The starting design is a nanobody that lays its CDR2 and CDR3 loops across helices and loops of a 4Fe-4S ferredoxin iron-sulfur binding domain-containing protein from Thermodesulfobium. Every structure and binding effect described here is computed, not measured.

Target sequence: MRLKINPKKCIGCQKCMDACKEINNSPESRIFISKNESTESFKITYCTMCGICEKVCPVKAIDRRKGVIDINPDACVGCKTCYYMCPFGAIEMISRQSTHYVKIIAQKCNLCEKNNFVAACAQACPTEAIVQAAAISTE

Starting nanobody: QVQLQESGGGLVQAGGSLRLSCAASGSSIEELLMGWYRQAPGKQRELVAVILLTKIKYADSVKGRFTISRDNAKNTVYLQMDSLRPEDTAVYYCNADNYLEEYRQYWGQGTQVTVSS

A model of the two together, with the target as the first chain:
């Protein structure tokens, strides 16, 4: 289910970022492409689903469901612990607006839960630099 | 498959020190989420420390007294426990979370730490 990344196949087209924004109806992508000009290579910043953020969240706003680590935005208090603890840089702090106030929360990839866990970034990648691993066992 | 074996537990007086070791076999632990947990009699198992790559987090109750480290050449994780208190008495468990293989967790058998007052 998780993403498998081969940055050597990346051509920098950013179609993965566009697909991520579209599927989430968000101006902010949860996967990022950057270029190292000195090496002519690309870096893909993404969530590996390692789960360290879930283990360190002081309010237990982060859990694992079907092998996906996801943040509950209603439970998140914006403490930034997961943001600082992610070794992959895959968590961002964003503003969440409501009718009466603005709240800072953590946001990360949830493997396109709204798309039945079919990763839009992997579907959009033309070179297979981003591939989604096979689904859970047939059981 | 990862097999974990803890060692280094024992009886120590309050204020003393112990170093726990968790030797792993079967797979490299370098990229795994490794941790130490403890369970005192009649209590739920609680997180003591986690390490992933360069990121380390401690439980508040042990911060400043315990140090987690990893030696990738020996495929081993350590927990240095200093300034031990009677409330640190528990069975200590090593955990490996292999999130790369569908979030499989591996546990050691545990090692007893007893801190006398």
């Amino acid at each position: 289910m998780r993403l498998k990344i081969n940055p050597k196949k990346c051509i920098g087209c950013q179609k993965c970022m566009d697909a991520c924004k579209e599927i989430n109806n968000s101006p902010e992508s949860r996967i990022f492409i950057s270029k190292n000009e000195s090496t002519e290579s690309f870096k893909i910043t993404y969530c590996t689903m390692c789960g360290i953020c879930e283990k360190v969240c002081p309010v237990k706003a982060i859990d694992r469901r079907k092998g996906v680590i996801d943040i509950n935005p209603d439970a998140c208090v914006g403490c930034k612990t997961c943001y600082y603890m992610c070794p992959f840089g895959a968590i961002e702090m964003i503003s969440r607006q409501s009718t009466h106030y603005v709240k800072i929360i953590a946001q990360k990839c949830n493997l396109c839960e709204k798309n039945n866990f079919v990763a839009a970034c992997a579907q959009a990648c033309p070179t297979e630099a981003i591939v989604q691993a096979a689904a859970i066992s047939t059981e | 498959q990862v097999q974990l074996q803890e060692s280094g537990g024992g009886l120590v007086q309050a204020g003393g020190s112990l170093r726990l070791s968790c030797a792993a076999s079967g797979s490299s632990i370098e990229e795994l989420l490794m941790g130490w947990y403890r369970q005192a009699p009649g209590k739920q198992r609680e997180l003591v420390a986690v390490i992933l790559l360069t990121k380390i987090k401690y439980a508040d109750s042990v911060k400043g007294r315990f140090t987690i480290s990893r030696d990738n050449a020996k495929n081993t994780v350590y927990l240095q426990m200093d300034s031990l208190r009677p409330e640190d008495t528990a069975v200590y468990y090593c955990n490996a979370d292999n999130y790369l293989e569908e979030y499989r967790q591996y546990w050691g058998q545990g090692t007893q730490v007893t801190v006398s007052s």

Numbering runs sequentially along each chain, not by an antibody scheme. The binder's CDR2 covers a largely nonpolar patch around target I52, M85, P87 and F88, while CDR3 reaches target R2, T48 to C50, and R64. Framework Y37 hydrogen-bonds to target K55. The binder has a K55 of its own, in CDR2.

## Mutant 1: three leucines and a tyrosine

The first replacements are L33D/L52I/Y99W/L100D. Binder L33, in CDR1, rests on target I52 and K55, and L52 on target C50, I52 and P87. In CDR3, Y99 covers target T48 to C50 and L100 meets target R2.

The predicted verdict is strongly detrimental, and no reliable pose emerges. Burying an aspartate against target I52 may be costly, but any of the four could contribute.

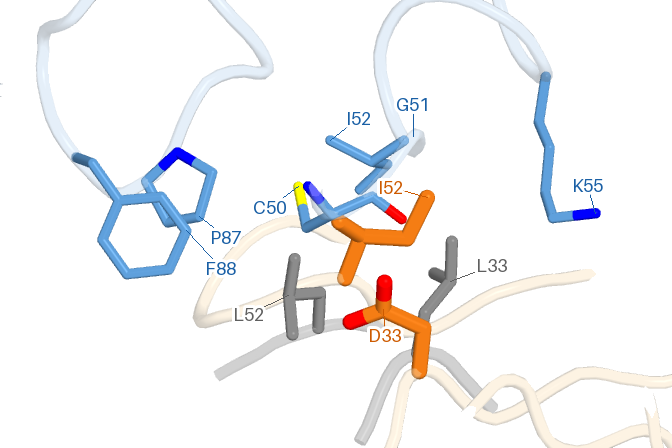
Binder L52I and L33D on the earlier pose near target C50, I52, K55 and P87, with old side chains gray, new ones orange and target residues blue. These views use one predicted model apiece and draw its polar contacts as dashes; only those that persist from model to model count as bonds in the text.

## Mutant 2: CDR1 and CDR2

In L33Y/V50E/K55I/I56V, L33 changes with three CDR2 residues. Binder K55 hydrogen-bonds to the target Y84 backbone and lies along M85 and P87. Binder V50 grazes target I52, K55 and V56, and I56 grazes target M85.

The predicted change in binding is a large decrease, with no trustworthy placement. Isoleucine cannot make lysine's side-chain hydrogen bond, and glutamate brings charge near nonpolar groups; either might matter.

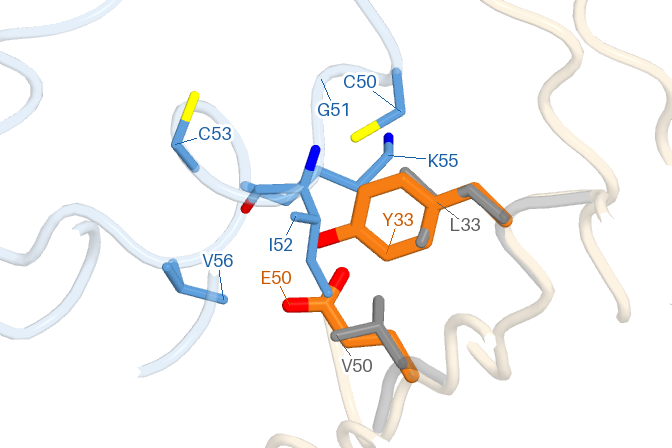
Binder L33Y and V50E on the earlier pose beside target I52, K55 and V56.

## Mutant 3: either side of P87

L52P/K55L replaces two binder residues that both touch target P87.

Predicted affinity falls sharply, and the docking becomes uncertain. Proline may distort CDR2, while leucine lacks the amine needed to bond with the target Y84 backbone.

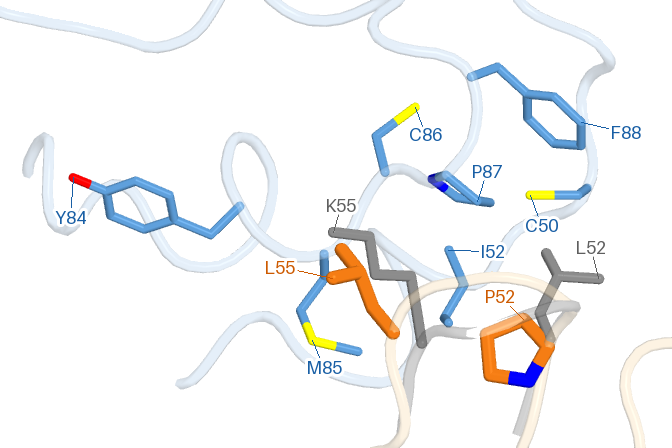
Binder K55L and L52P on the earlier pose near target I52, Y84, M85 and P87.

## Mutant 4: two changes in each loop

L52P/K57Q/D97G/Y103F pairs the same proline with other replacements. Binder K57 lies on target V56 and M85, D97 skims target C50, K55 and R64, and Y103 leans on target R64.

This is predicted to be a much looser binder than the working design, without a dependable pose. The recurring proline is a suspect, though it is never tested alone.

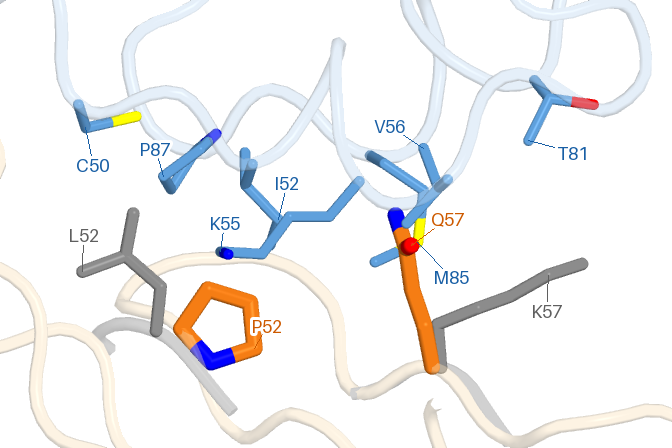
Binder K57Q and L52P on the earlier pose near target I52, V56, M85 and P87.

## Mutant 5: an amide and a phenyl ring

K55Q/Y99F alters the binder lysine that reaches target Y84 and the tyrosine over target T48 to C50.

The computed verdict is severely detrimental, and the complex is left undefined. Glutamine can donate a hydrogen bond but is shorter and uncharged, so it may substitute poorly. The missing tyrosine hydroxyl could also matter.

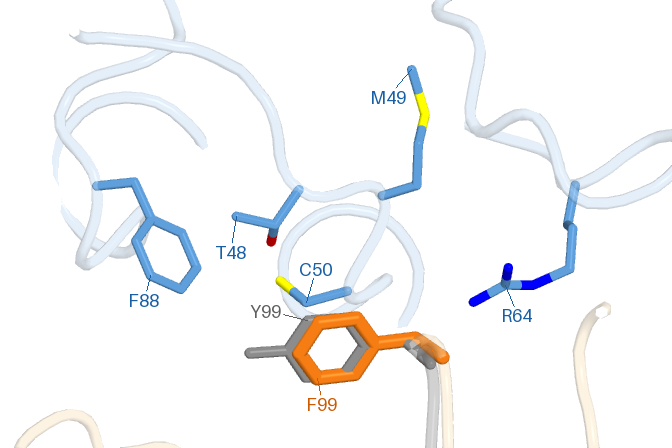
Binder Y99F beside target T48, M49 and C50.

## Mutant 6: two threonines, two phenylalanines

I56T/N95T/Y99F/Y103F removes the hydroxyls from binder Y99 and Y103. It also changes I56, at the fringe of target M85, and N95, which brushes target K55.

Predicted binding decreases, and the pose shifts. F99 moves onto target C50, I52, P87 and F88, and F103 onto target R2 and C50. Binder D97 gains a salt bridge to target K55, but L33 and Y37 lose their hold on that lysine. The new packing apparently fails to repay these losses.

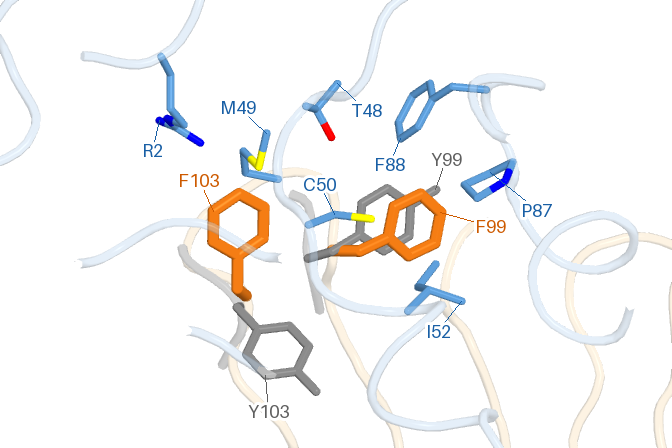
Binder Y99F and Y103F near target R2, C50, P87 and F88, with the old binder laid onto the new pose.

## Mutant 7: branching in CDR2

L53I/I56T changes binder L53, which sits on target P87 and F88, along with the peripheral I56.

Modelled affinity drops steeply, leaving no credible pose. Since mutant 6 still docks with I56T, suspicion leans toward L53I, whose branch nearer the backbone may fit the two target rings poorly.

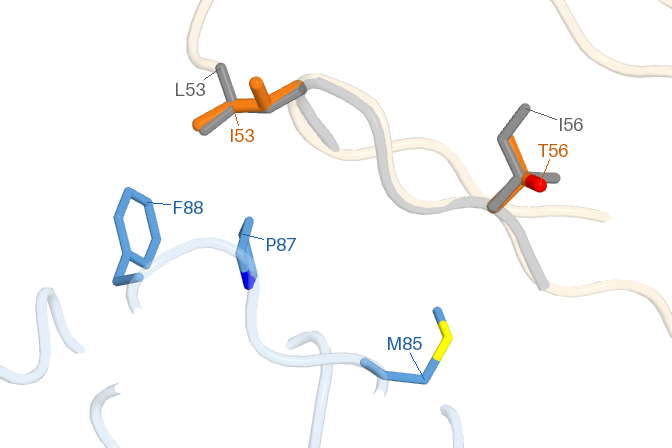
Binder L53I and I56T near target M85, P87 and F88.

## Mutant 8: a longer acid and an isoleucine

D97E/Y99I lengthens the binder acid near target K55 and R64 and replaces the ring over target T48 to C50.

The mutant is expected to bind far more loosely than the working design, and its position is unresolved. Isoleucine may not cover that loop as a flat ring does, though glutamate could share the blame.

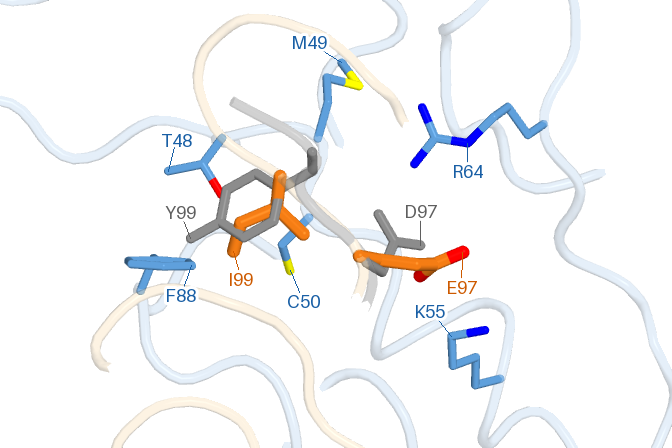
Binder Y99I and D97E on the earlier pose near target T48, C50, K55 and R64.

## Mutant 9: smaller side chains

V50A/Y99T trims binder V50, at the edge of target I52, and Y99, over target T48 to C50.

The predicted effect is heavily detrimental, with no settled pose. Both replacements remove packing surface, which plausibly leaves gaps.

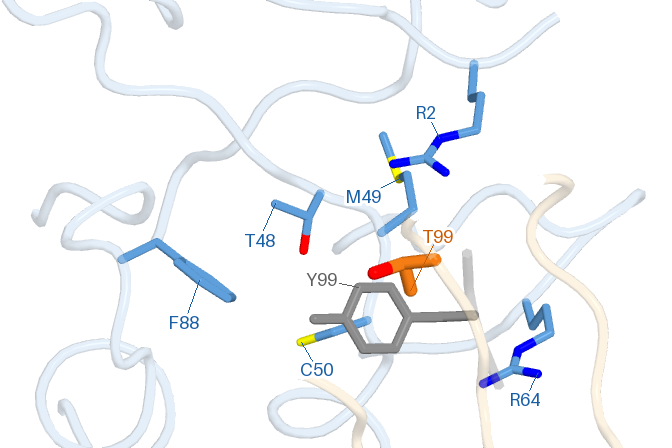
Binder Y99T near target T48, M49 and C50.

## Mutant 10: around C50

L52Q/Y99F changes two binder residues that both contact target C50.

Computed binding shows a large decrease, and no convincing complex forms. Glutamine probably suits the nonpolar surface of target I52 and P87 badly, although Y99F also appears in two earlier losing mutants.

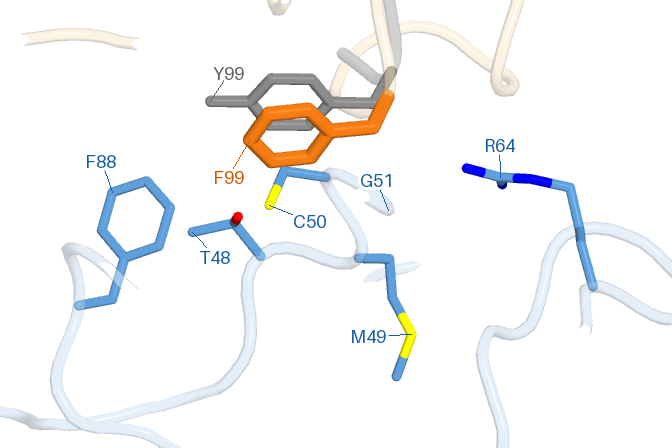
Binder Y99F on the earlier pose beside target T48, M49 and C50.

## Mutant 11: valine and tryptophan

L52V/K55W shortens the binder leucine on target I52 and P87 and puts a bulky ring in place of the lysine that reaches target Y84.

Predicted affinity falls a long way, and the pose is indeterminate. Valine may underfill its site, while tryptophan is unlikely to reproduce lysine's slender reach.

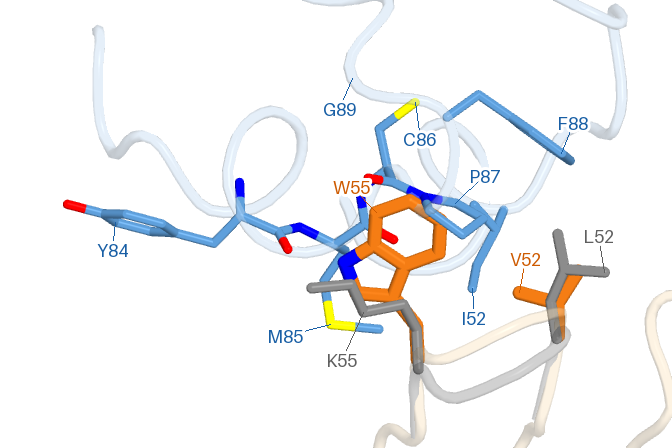
Binder K55W and L52V on the earlier pose near target I52, Y84, M85 and P87.

## Mutant 12: the middle of CDR3

L100Q/E102Y replaces binder L100, against target R2, and E102, which only brushes target I136.

The prediction is a much looser binder than the working design, with no reliable docking. These modest contacts do not explain so large an effect.

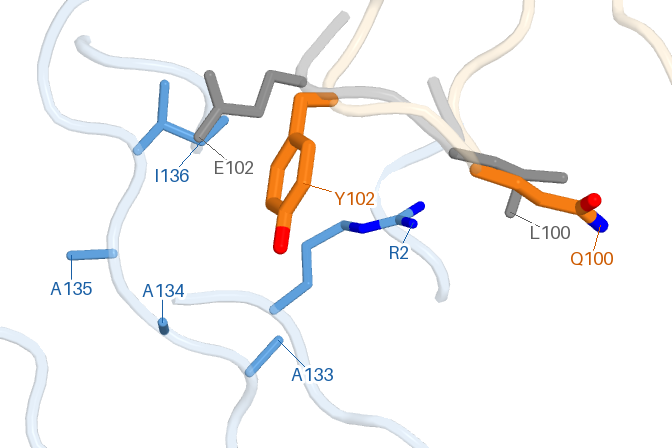
Binder E102Y and L100Q near target R2 and I136.

## Mutant 13: one ring added, one removed

V50W/Y103Q enlarges the binder valine bordering target I52, K55 and V56 and replaces the tyrosine on target R64.

The modelled verdict is strongly detrimental, and the binder finds no definite seat. Tryptophan may crowd the target helix, and glutamine gives up an aromatic face suited to arginine.

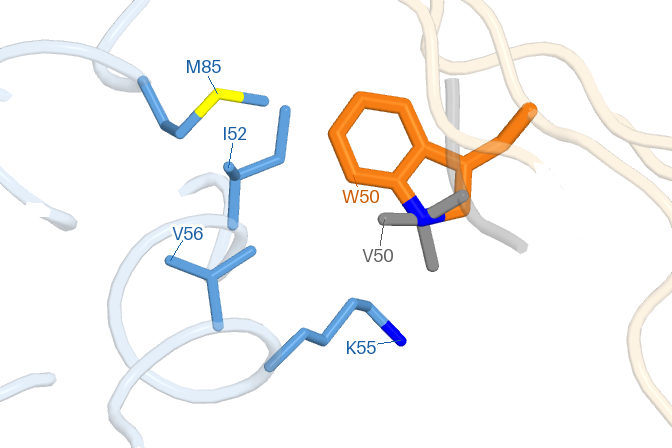
Binder V50W beside target I52, K55 and V56.

## Mutant 14: small polar residues in CDR3

Y99N/L100S replaces the binder residues lying on target T48 to C50 and on R2.

The predicted change in binding is a decrease. Both new residues make backbone hydrogen bonds to target R2, and binder D97 pairs with target K55. However, N99 keeps only M49 of the tyrosine's former partners, so lost packing may outweigh the polar gains.

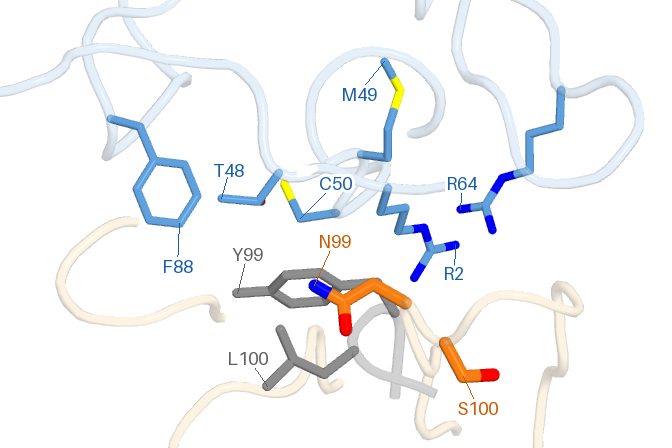
Binder Y99N and L100S near target R2, T48, M49 and C50.

## Mutant 15: phenylalanine and aspartate

K57F/L100D replaces the binder lysine on target V56 and M85 and the leucine beside target R2.

Predicted affinity rises greatly, and this becomes the working design. F57 keeps the same partners, probably suiting them better than a charged side chain does. D100 makes a salt bridge and a backbone hydrogen bond with target R2, and binder D97 bridges to target K55.

Neither replacement is isolated. The D97 bridge also forms in mutants 6 and 14, so it does not ensure a gain, and L100D also appears in mutant 1.

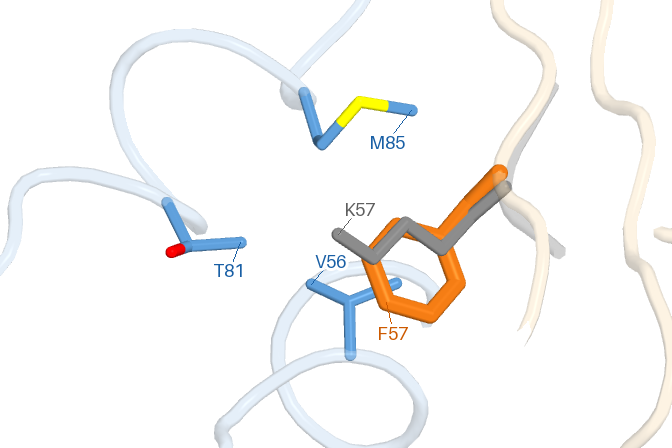
Binder K57F beside target V56, T81 and M85.

## Mutant 16: moving the acids

I29V/T54D/N95D/D100L is made on the new working design. Binder I29 and T54 have no steady target contact, N95 brushes target K55, and D100 pairs with target R2.

The mutant is predicted to be a tighter binder than the working design, and is carried forward. D95 forms a salt bridge with target K55, D54 grazes target P87, and V29 stays clear. The restored L100 loses the bonds to target R2, but binder E101 gains a backbone hydrogen bond there. Binder Y99 exchanges target M49 for F88.

A second acid at target K55 is a plausible cause, though the four replacements cannot be separated. The salt bridge to target R2 appears dispensable in this setting.

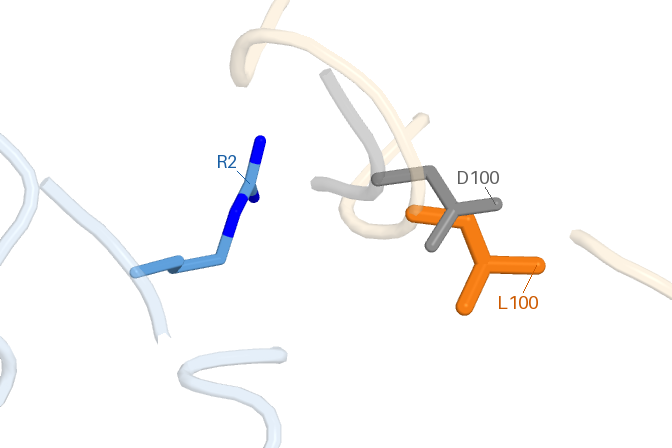
Binder D100L beside target R2.

## What the target asks of a binder

The best design overall is mutant 16, carrying I29V/T54D/K57F/N95D relative to the start. Its interface is modelled with confidence, and its predicted binding is far better than the starting design's.

Final nanobody: QVQLQESGGGLVQAGGSLRLSCAASGSSVEELLMGWYRQAPGKQRELVAVILLDKIFYADSVKGRFTISRDNAKNTVYLQMDSLRPEDTAVYYCDADNYLEEYRQYWGQGTQVTVSS

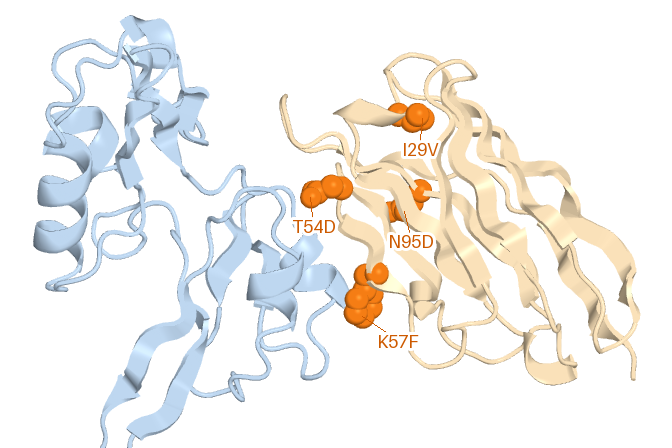
The final complex, with the target pale blue, the binder pale orange and side chains that differ from the start as orange spheres.

The predictions favor nonpolar cover for target I52, P87 and F88, supplied by binder L33, V50, L52 and L53, with F57 on target V56 and M85. They favor surrounding target K55 with the hydroxyl of binder Y37 and the acids D95 and D97, and keeping binder K55 bonded to the target Y84 backbone. In CDR3, they favor tyrosines at 99, against target T48, C50 and F88, and at 103, against target R64. Target R2 can be held by backbone hydrogen bonds from binder Y99 and E101.

They argue against adding charge to the central nonpolar residues, reshaping the leucines at 33, 52 and 53, or replacing binder V50, K55, Y99 or Y103. Every mutant altering one of these positions is predicted to bind worse, even with conservative replacements. Because all carry several changes, that warning is firmer for the group than for any single residue.